# Designing a minibinder for a TatD family hydrolase

The target is a TatD family hydrolase.

Target sequence: MTPKKRDRSWPPADAVEPLAAPVTDNHTHLPVPADTGGPGSEAPLTAAELVGRAAAAGVTRVVTSACEVTTWADSLALARELPGVRVALAVHPNEAVLHTGVRETGPDGLEPRAQAHHTEPLDSVMARLEGTLKANADVVVAVGESGLDFFRTGEKGAATQREAFRAHIALAKDLDLPLQIHDRDAHAACVEVLQADGAPERTVFHCFSGGAELAAVCVEHGWYASIAGPLTYPANGPLREAVAVLPDELLLVETDAPYLPPKRWRGRPNASYLMGDTVRFLAEQRGLGEERLCLRLQATTDAVYGTW

Starting minibinder: MSDSEELFEFLLQQLKSLFDKSYEENGGDDDYLEILLYQFLSSLRSSGNLNFRELQEFYNLVYDRFF

Predicted structure:
């Protein structure tokens, strides 16, 4: 079969119908000076442009996740500049491994290439995280994303990831903040750590990828599942079955932009203004009118992260 | 073949191995392969293997090769 070129440009803003009521993108990665661009983008849009498009589409608030120490300050500055933006801060599990000096070829087949900031030891970076969260309580709404990534990390790094995850759980509980969970190929291990340490009251599986079994565990414990564009993928019946298990009050929606666009926009860069497809898909699955679902999702976001 | 072409061919082989494994486990549907692609791109970025320009170039090559 002959390869074909695909349109990888930003979807036109005027191709997007606004949602019937405001919602929040509960997890995205807005561009900052330290971290611009992304897969599939023809030319980068600024954070202000992306937030403006999101607001026009009915996604009036976004939580941007700053996963490594080098992006924390820029992300905080962005939230102070753009009123609809709030921040989650953490040391991502893959970053945590690099801060401890572990260098292993993981299940993804990749050897890591650590950056200059990884010379700072993990415990030093975790202390800085705590100080940063306390100093920026006005714009920080979560500790996150933290957790386990067994797609990237092999046996040597797994112990470090558990150590960092336990530290983030403790930090979220100490500061009375929600915790956004990164769970890649690690469902059972994430549940094990959360149960052993006692999860924060507001625990969110970001970009939920589990089946009905993990969904049932979330229901039992009152943990939230944040649903991204893969809900709309025709083959992803297992995710839809998992979502059917979850009550409305445990559901959130997100983009995880620039990754994972909804089915209509596959091959293109994702952004918050495209989230309406996921919301409408979820509304149809639940047999709800769009406006009613938007109001329920926003109420759940308010219960987890507060208002802004 | 240049050094960057050798790197991209190596990365394509690693991705192909992951796609083949996913095919065995999930039936080879493009939906699951696309999710796996985004996971691999995230790993390329978080491991420091590609900068943003190279990541965009690799992403384009993957689509031409596999989709």
């Amino acid at each position: 079969m002959t390869p074909k070129k695909r349109d990888r440009s930003w979807p036109p803003a005027d191709a997007v119908e606004p949602l019937a009521a405001p919602v929040t993108d509960n997890h995205t990665h807005l561009p900052v000076p330290a971290d611009t661009g992304g897969p599939g983008s023809e030319a980068p849009l600024t954070a202000a442009e992306l937030v403006g498009r999101a607001a026009a589409a009915g996604v009036t608030r976004v939580v941007t996740s700053a996963c490594e120490v080098t992006t924390w300050a820029d992300s905080l500055a962005l939230a102070r500049e753009l009123p609809g933006v709030r921040v989650a801060l953490a040391v991502h599990p893959n970053e945590a491994v690099l801060h401890t000096g572990v260098r292993e070829t993981g299940p993804d087949g990749l050897e890591p290439r650590a950056q200059a900031h990884h010379t700072e030891p993990l415990d030093s970076v975790m202390a800085r995280l705590e100080g940063t969260l306390k100093a920026n309580a006005d714009v920080v709404v979560a500790v996150g994303e933290s957790g386990l990534d067994f797609f990237r990390t092999g046996e040597k790094g797994a112990a470090t990831q558990r150590e960092a995850f336990r530290a983030h759980i403790a930090l979220a509980k100490d500061l009375d903040l929600p915790l956004q969970i990164h769970d890649r190929d690690a469902h059972a291990a994430c549940v094990e750590v959360l149960q052993a340490d006692g999860a924060p009251e507001r625990t969110v599986f970001h970009c939920f990828s589990g089946g009905a079994e993990l969904a049932a565990v979330c229901v039992e414990h009152g943990w939230y599942a944040s649903i991204a564009g893969p809900l709309t993928y025709p083959a992803n019946g297992p995710l839809r079955e998992a979502v059917a298990v979850l009550p409305d009050e445990l559901l959130l929606v997100e983009t995880d932009a620039p990754y994972l666009p909804p089915k209509r926009w596959r091959g293109r860069p994702n952004a918050s203004y495209l989230m309406g497809d996921t919301v409408r898909f979820l509304a149809e699955q639940r047999g709800l009118g769009e406006e009613r679902l938007c109001l329920r999702l926003q109420a759940t976001t308010d219960a987890v992260y507060g208002t802004w | 073949m240049s050094d960057s072409e050798e790197l991209f061919e190596f990365l394509l082989q690693q991705l192909k191995s992951l796609f083949d494994k996913s095919y065995e486990e999930n039936g080879g549907d493009d939906d699951y392969l696309e999710i796996l692609l985004y996971q691999f791109l995230s790993s390329l970025r978080s491991s420091g293997n590609l900068n943003f320009r190279e990541l965009q170039e690799f992403y384009n090559l993957v689509y031409d090769r596999f989709f």

All structures and binding changes described here are computed predictions, not measurements.

## The binder's helices beside target Arg266 and Gly267

The first variant combines Glu34Phe and Leu44Ser in the binder's second helix, and it is a better predicted binder. Glu34 forms a salt bridge with target Arg266, whereas Phe34 lies against both Arg266 and Gly267. Ser44 gives up most of leucine's contact with target Leu110, and binder Asp31 gains a salt bridge to target Lys263. An aromatic ring may suit the flat surfaces of arginine and glycine, but neither edit is tested alone. Both enter the parent sequence, the best design so far, on which each new variant is built and against which it is judged.

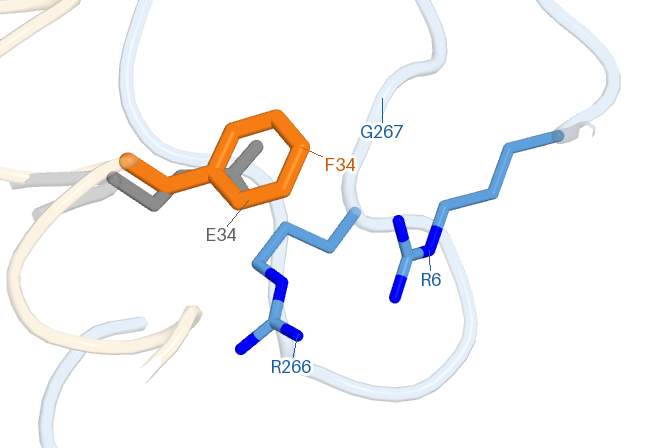
Glu34Phe, with the old side chain in gray, the new one in orange, and target Arg6, Arg266 and Gly267 in blue. Here and below, any dashes link polar atoms that lie close in one sampled model; a bond that most other predictions lack is treated as absent in the text.

Tyr63Leu, in the third helix, is predicted to boost binding. Tyrosine touches target Arg6, Arg8 and Gly267, while leucine in this model keeps only Arg8. Elsewhere, binder Phe34 reaches target Arg6 and binder Gln56 meets target Glu42. The smaller side chain may let its neighbors settle more comfortably. Leu63 is carried forward.

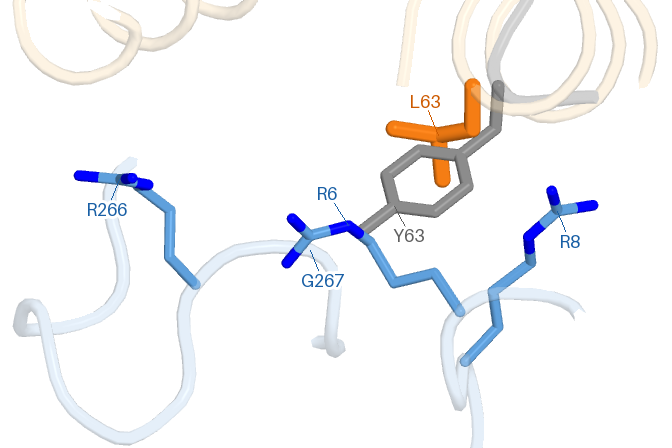
Tyr63Leu beside target Arg6, Arg8, Arg266 and Gly267.

Asp31Tyr, Phe34Ile and Arg45Phe in the second helix, with Phe67Tyr at the binder's tail, make a far poorer predicted binder. Tyr31 finds a hydrogen bond to target Asn236, but loses aspartate's salt bridges to Lys263 and Arg266 and its bond to the Ala235 backbone. Phe45 cannot replace arginine's salt bridges to target Asp35 and Glu68. Ile34 retains only target Arg266, and position 67 stays at the fringe. Lost charge pairing is a likely cause, though the edits cannot be separated. The parent sequence stands.

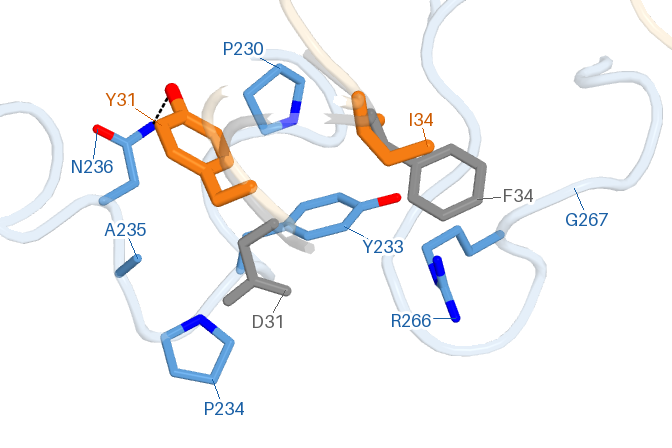
Asp31Tyr and Phe34Ile near target Tyr233, Ala235, Asn236 and Arg266.

## The second helix along target His92 and Tyr259

Phe10Tyr in the first helix, Ser42His and Ser46Thr in the second, and Tyr59Lys in the third are together predicted to boost binding. Where Phe10 rests on target Gly109 and Leu110, Tyr10 hydrogen bonds to the backbone of Gly109 and Glu111. His42 keeps serine's contact with target Tyr259 and adds a hydrogen bond to His92. Thr46 preserves the bond to target Asn94 while also touching His92. Lys59 loses tyrosine's contact with target Pro39 but still bonds to the Gly267 backbone.

The gain plausibly comes from larger polar side chains that fill space and supply hydrogen bonds, although no single edit can take the credit. All four join the parent sequence.

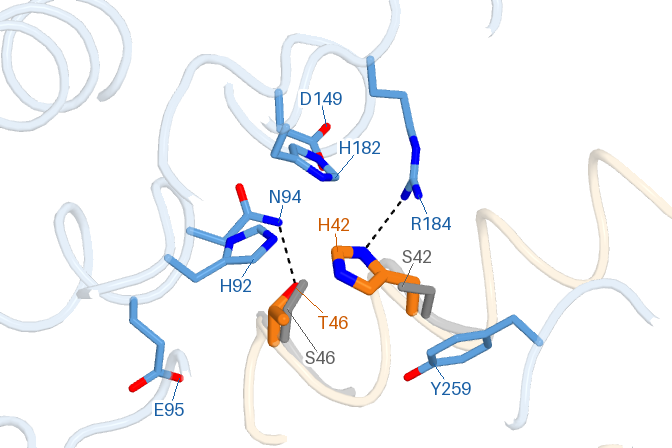
Ser46Thr and Ser42His with nearby target residues, including His92, Asn94 and Tyr259.

A variant with Leu11Phe in the first helix and Phe34Arg, Ile35Val and Tyr38Glu in the second is predicted to diminish binding sharply. Phe11 makes fuller contact with target Leu110, and Val35 still meets target Tyr233. Arg34, however, brings a positive charge close to target Arg6 and Arg266, while Glu38 keeps target Tyr259 and Leu260 but loses Pro261. The salt bridge from binder Asp31 to target Lys263 also disappears. Repulsion and the loss of aromatic packing could both contribute, and none of these edits is kept.

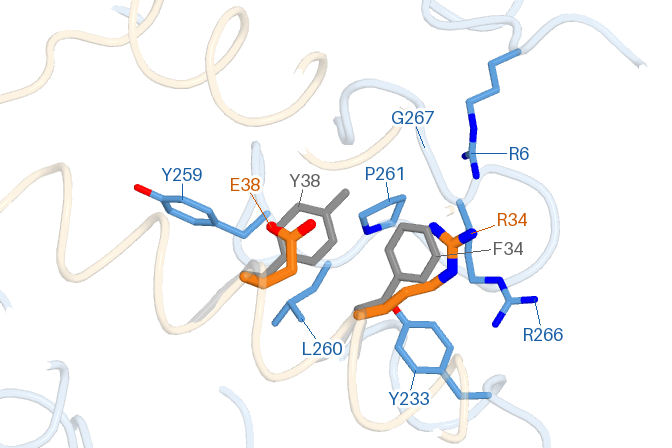
Tyr38Glu and Phe34Arg among target Arg6, Tyr259, Leu260, Pro261 and Arg266.

## Around target Leu110, Arg8 and Arg184

Ser44Ala, in the second helix, leaves predicted binding about the same. Both small residues only graze target Leu110, which suggests that the serine hydroxyl adds little. Binder Arg45 loses its salt bridge to target Asp35 in this model, with no evident cost. Ser44 stays.

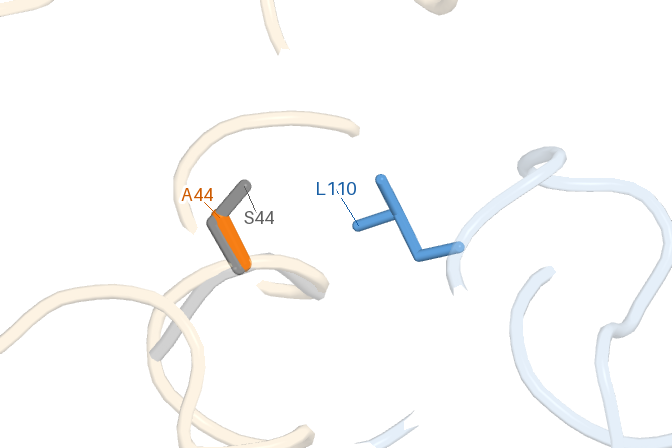
Ser44Ala next to target Leu110.

Pairing Leu7Arg in the first helix with Asn60Tyr in the third makes no clear difference to predicted binding. Like leucine, Arg7 lies against target Arg113, though now with like charges close together. Tyr60 keeps contact with target Arg8 and trades a hydrogen bond to Ser41 for contact with Gly40. Binder Phe34 packs more widely, while binder Leu41 and Leu55 lose touch with target Tyr259. These shifts may cancel out, and neither edit is adopted.

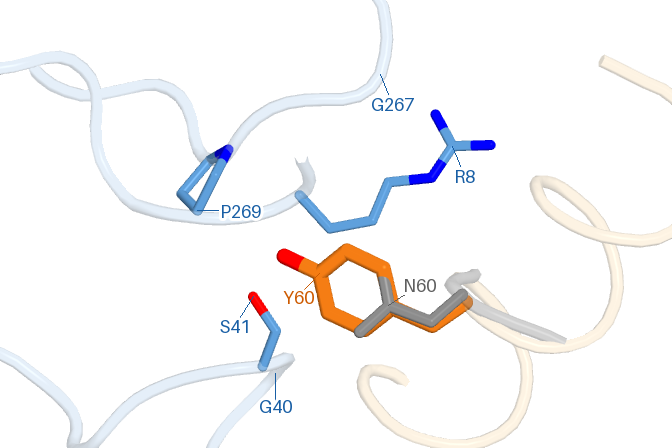
Asn60Tyr near target Arg8, Gly40 and Ser41.

With Gln39Arg in the second helix, predicted binding is essentially unchanged. Both side chains sit against target Phe151 and Arg184. Arginine adds a salt bridge to target Asp185, but its charge also lies near that of Arg184, which may offset the benefit. The parent sequence keeps Gln39.

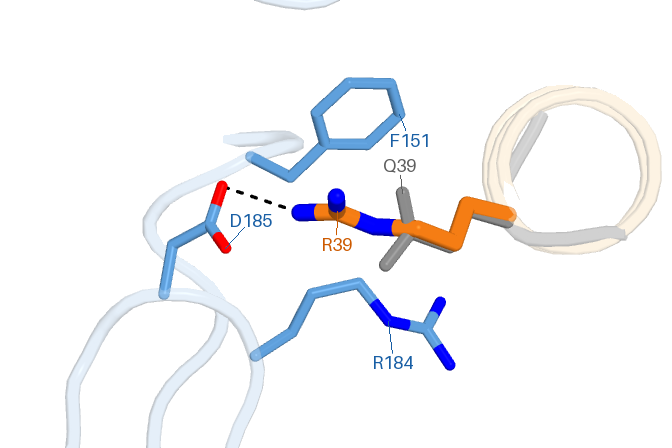
Gln39Arg with target Phe151, Arg184 and Asp185.

## The target loops around Gly37, Ala235 and Tyr259

Arg53Lys, in the third helix, has little effect on predicted binding. Arginine hydrogen bonds to the backbone of target Gly37 and Gly38 and leans on Gly38 and Pro39, whereas lysine simply touches Gly37. Those bonds seem to add little, perhaps because water can satisfy the loop's backbone just as well. Arg53 is retained.

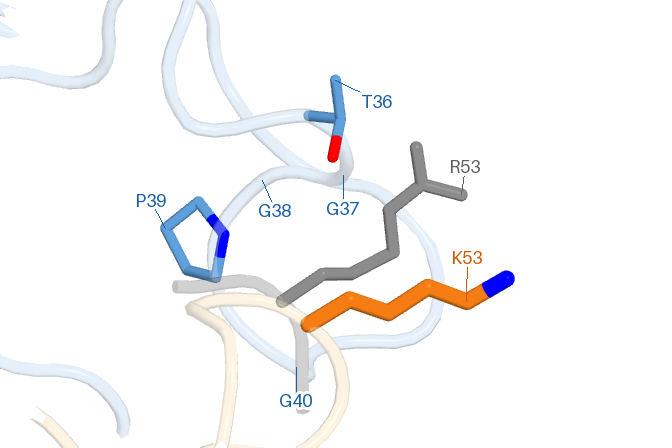
Arg53Lys beside the target loop from Thr36 to Gly40.

Leu7Asp in the first helix, combined with Asp31Phe, Arg45Gln and Thr46Asn in the second, gives a much poorer predicted binder. This variant cannot be placed reliably on the target, so its contacts are unknown. In the parent sequence, Leu7 touches target Arg113, Thr46 bonds to target Asn94, and Asp31 and Arg45 both form salt bridges. As in the earlier variant that replaced Asp31 and Arg45 together, removing their charges is a reasonable but unproven explanation. The edits are dropped.

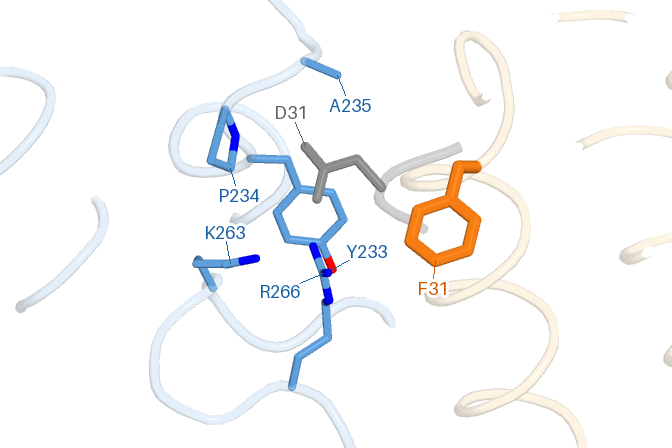
Asp31Phe, laid onto the parent sequence's pose, near target Tyr233, Ala235, Lys263 and Arg266.

Gln56Arg, in the third helix, is predicted to bind about as well as the parent sequence. Glutamine only brushes target Pro258 and Pro269, and arginine is just as loosely associated with target Gly40, Glu42 and Pro44. Neither appears to find a firm partner, and Gln56 remains.

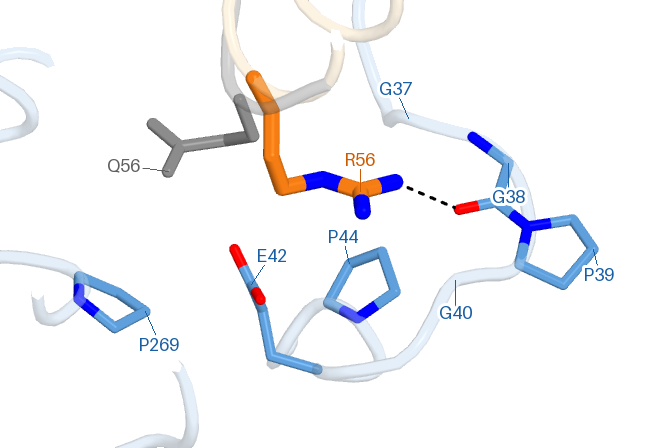
Gln56Arg near target Gly40, Glu42, Pro44 and Pro269.

The single edit Tyr38Pro, within the second helix, is predicted to diminish binding greatly. Tyrosine spans target Tyr259, Leu260 and Pro261, but proline reaches only Leu260. Farther away, binder Leu18 leaves target Phe151, and binder Asp31 loses its packing against target Tyr233 and its bond to the Ala235 backbone. Proline lacks the backbone hydrogen that a helix uses for bonding, so distortion may compound the loss of the aromatic ring. Tyr38 stays.

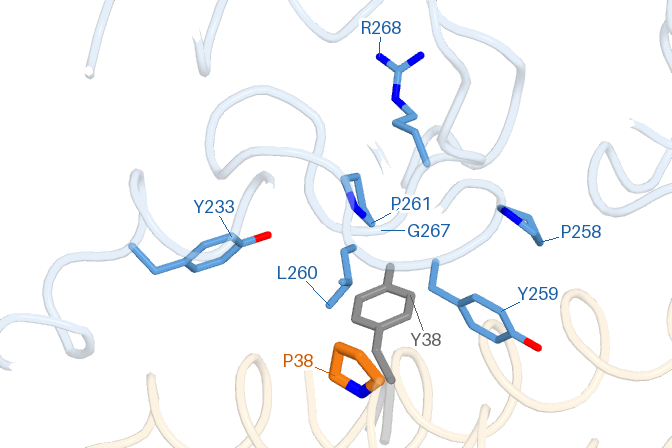
Tyr38Pro facing target Tyr259, Leu260 and Pro261.

Bringing Arg53Lys and Asn60Tyr together in the third helix leaves predicted binding roughly level. Lys53 gives up arginine's backbone bonds and only skims target Thr36 and Gly37. Tyr60 stays against target Arg8 but loses the bond to Ser41. This agrees with the earlier variants at these positions and suggests that both tolerate some change. The parent sequence is unaltered.

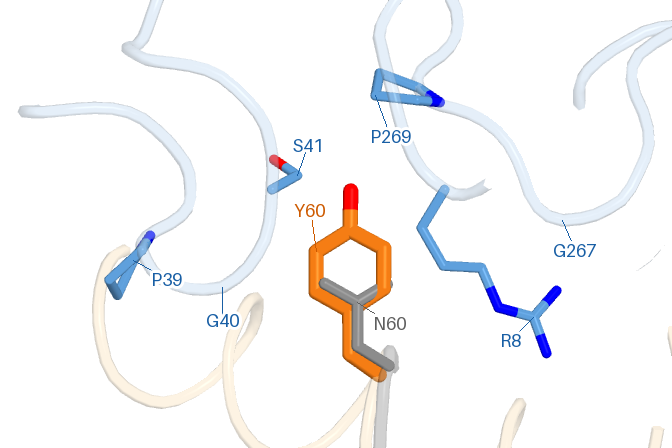
Asn60Tyr with target Arg8, Pro39, Gly40 and Ser41.

## The binder loop beside target Glu111

Asn49Asp, in the loop between the second and third helices, is a poorer predicted binder. Asparagine hydrogen bonds to the backbone of target Glu111 and rests against Arg113, while aspartate instead forms a salt bridge with target Arg152. Some contacts appear elsewhere, but binder Tyr10 loses its bond to target Glu111 and binder His42 its bond to target His92. Aspartate's side chain cannot donate a hydrogen bond as asparagine's does, and the new charge pair apparently does not repay the disturbance. Asn49 is kept.

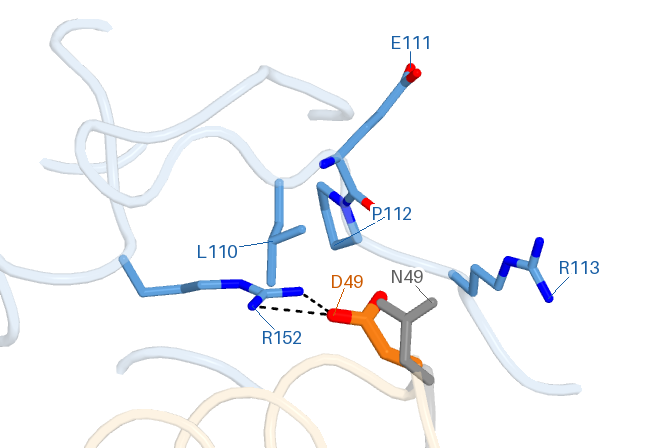
Asn49Asp near target Glu111, Arg113 and Arg152.

## The interface as a whole

The best design carries Phe10Tyr, Glu34Phe, Ser42His, Leu44Ser, Ser46Thr, Tyr59Lys and Tyr63Leu. It is a far better predicted binder than the starting design, and its interface is modelled with confidence.

Final sequence: MSDSEELFEYLLQQLKSLFDKSYEENGGDDDYLFILLYQFLHSSRTSGNLNFRELQEFKNLVLDRFF

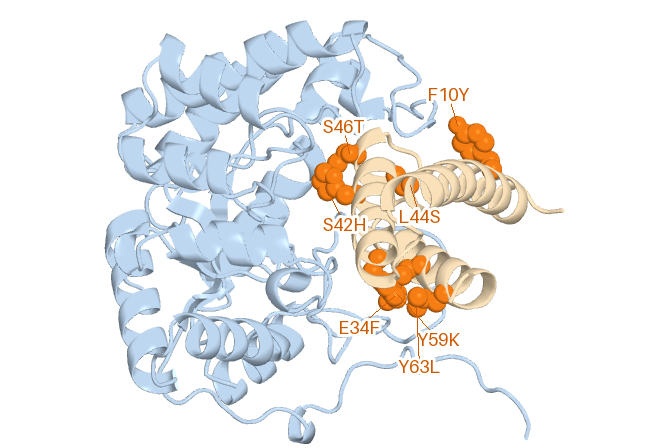
The final complex, with the target in pale blue, the binder in pale orange, and side chains that differ from the start as orange spheres.

The predictions favor a binder whose intact second helix carries the interface, with charges matched to the target. Acidic Asp31 faces target Lys263 and Arg266, and basic Arg45 faces target Asp35 and Glu68. Between them, the favored side chains are aromatic: Phe34 against target Arg266, and Tyr38 across target Tyr259 to Pro261. Polar His42 and Thr46 fit against target His92 and Asn94. Most of these preferences are inferred from grouped edits, so their individual weight is uncertain.

Beyond that helix, the predictions favor hydrogen bond donors, Tyr10 and Asn49, for the target backbone around Glu111, and leucine over tyrosine at binder position 63. Binder positions 39, 53, 56 and 60 tolerate the substitutions tried, and position 44 accepts serine or alanine. The changes to avoid are proline at 38, aspartate at 49 and, on less direct evidence, a positive charge at 34, an acid at 38, or removing the charges at 31 and 45 together.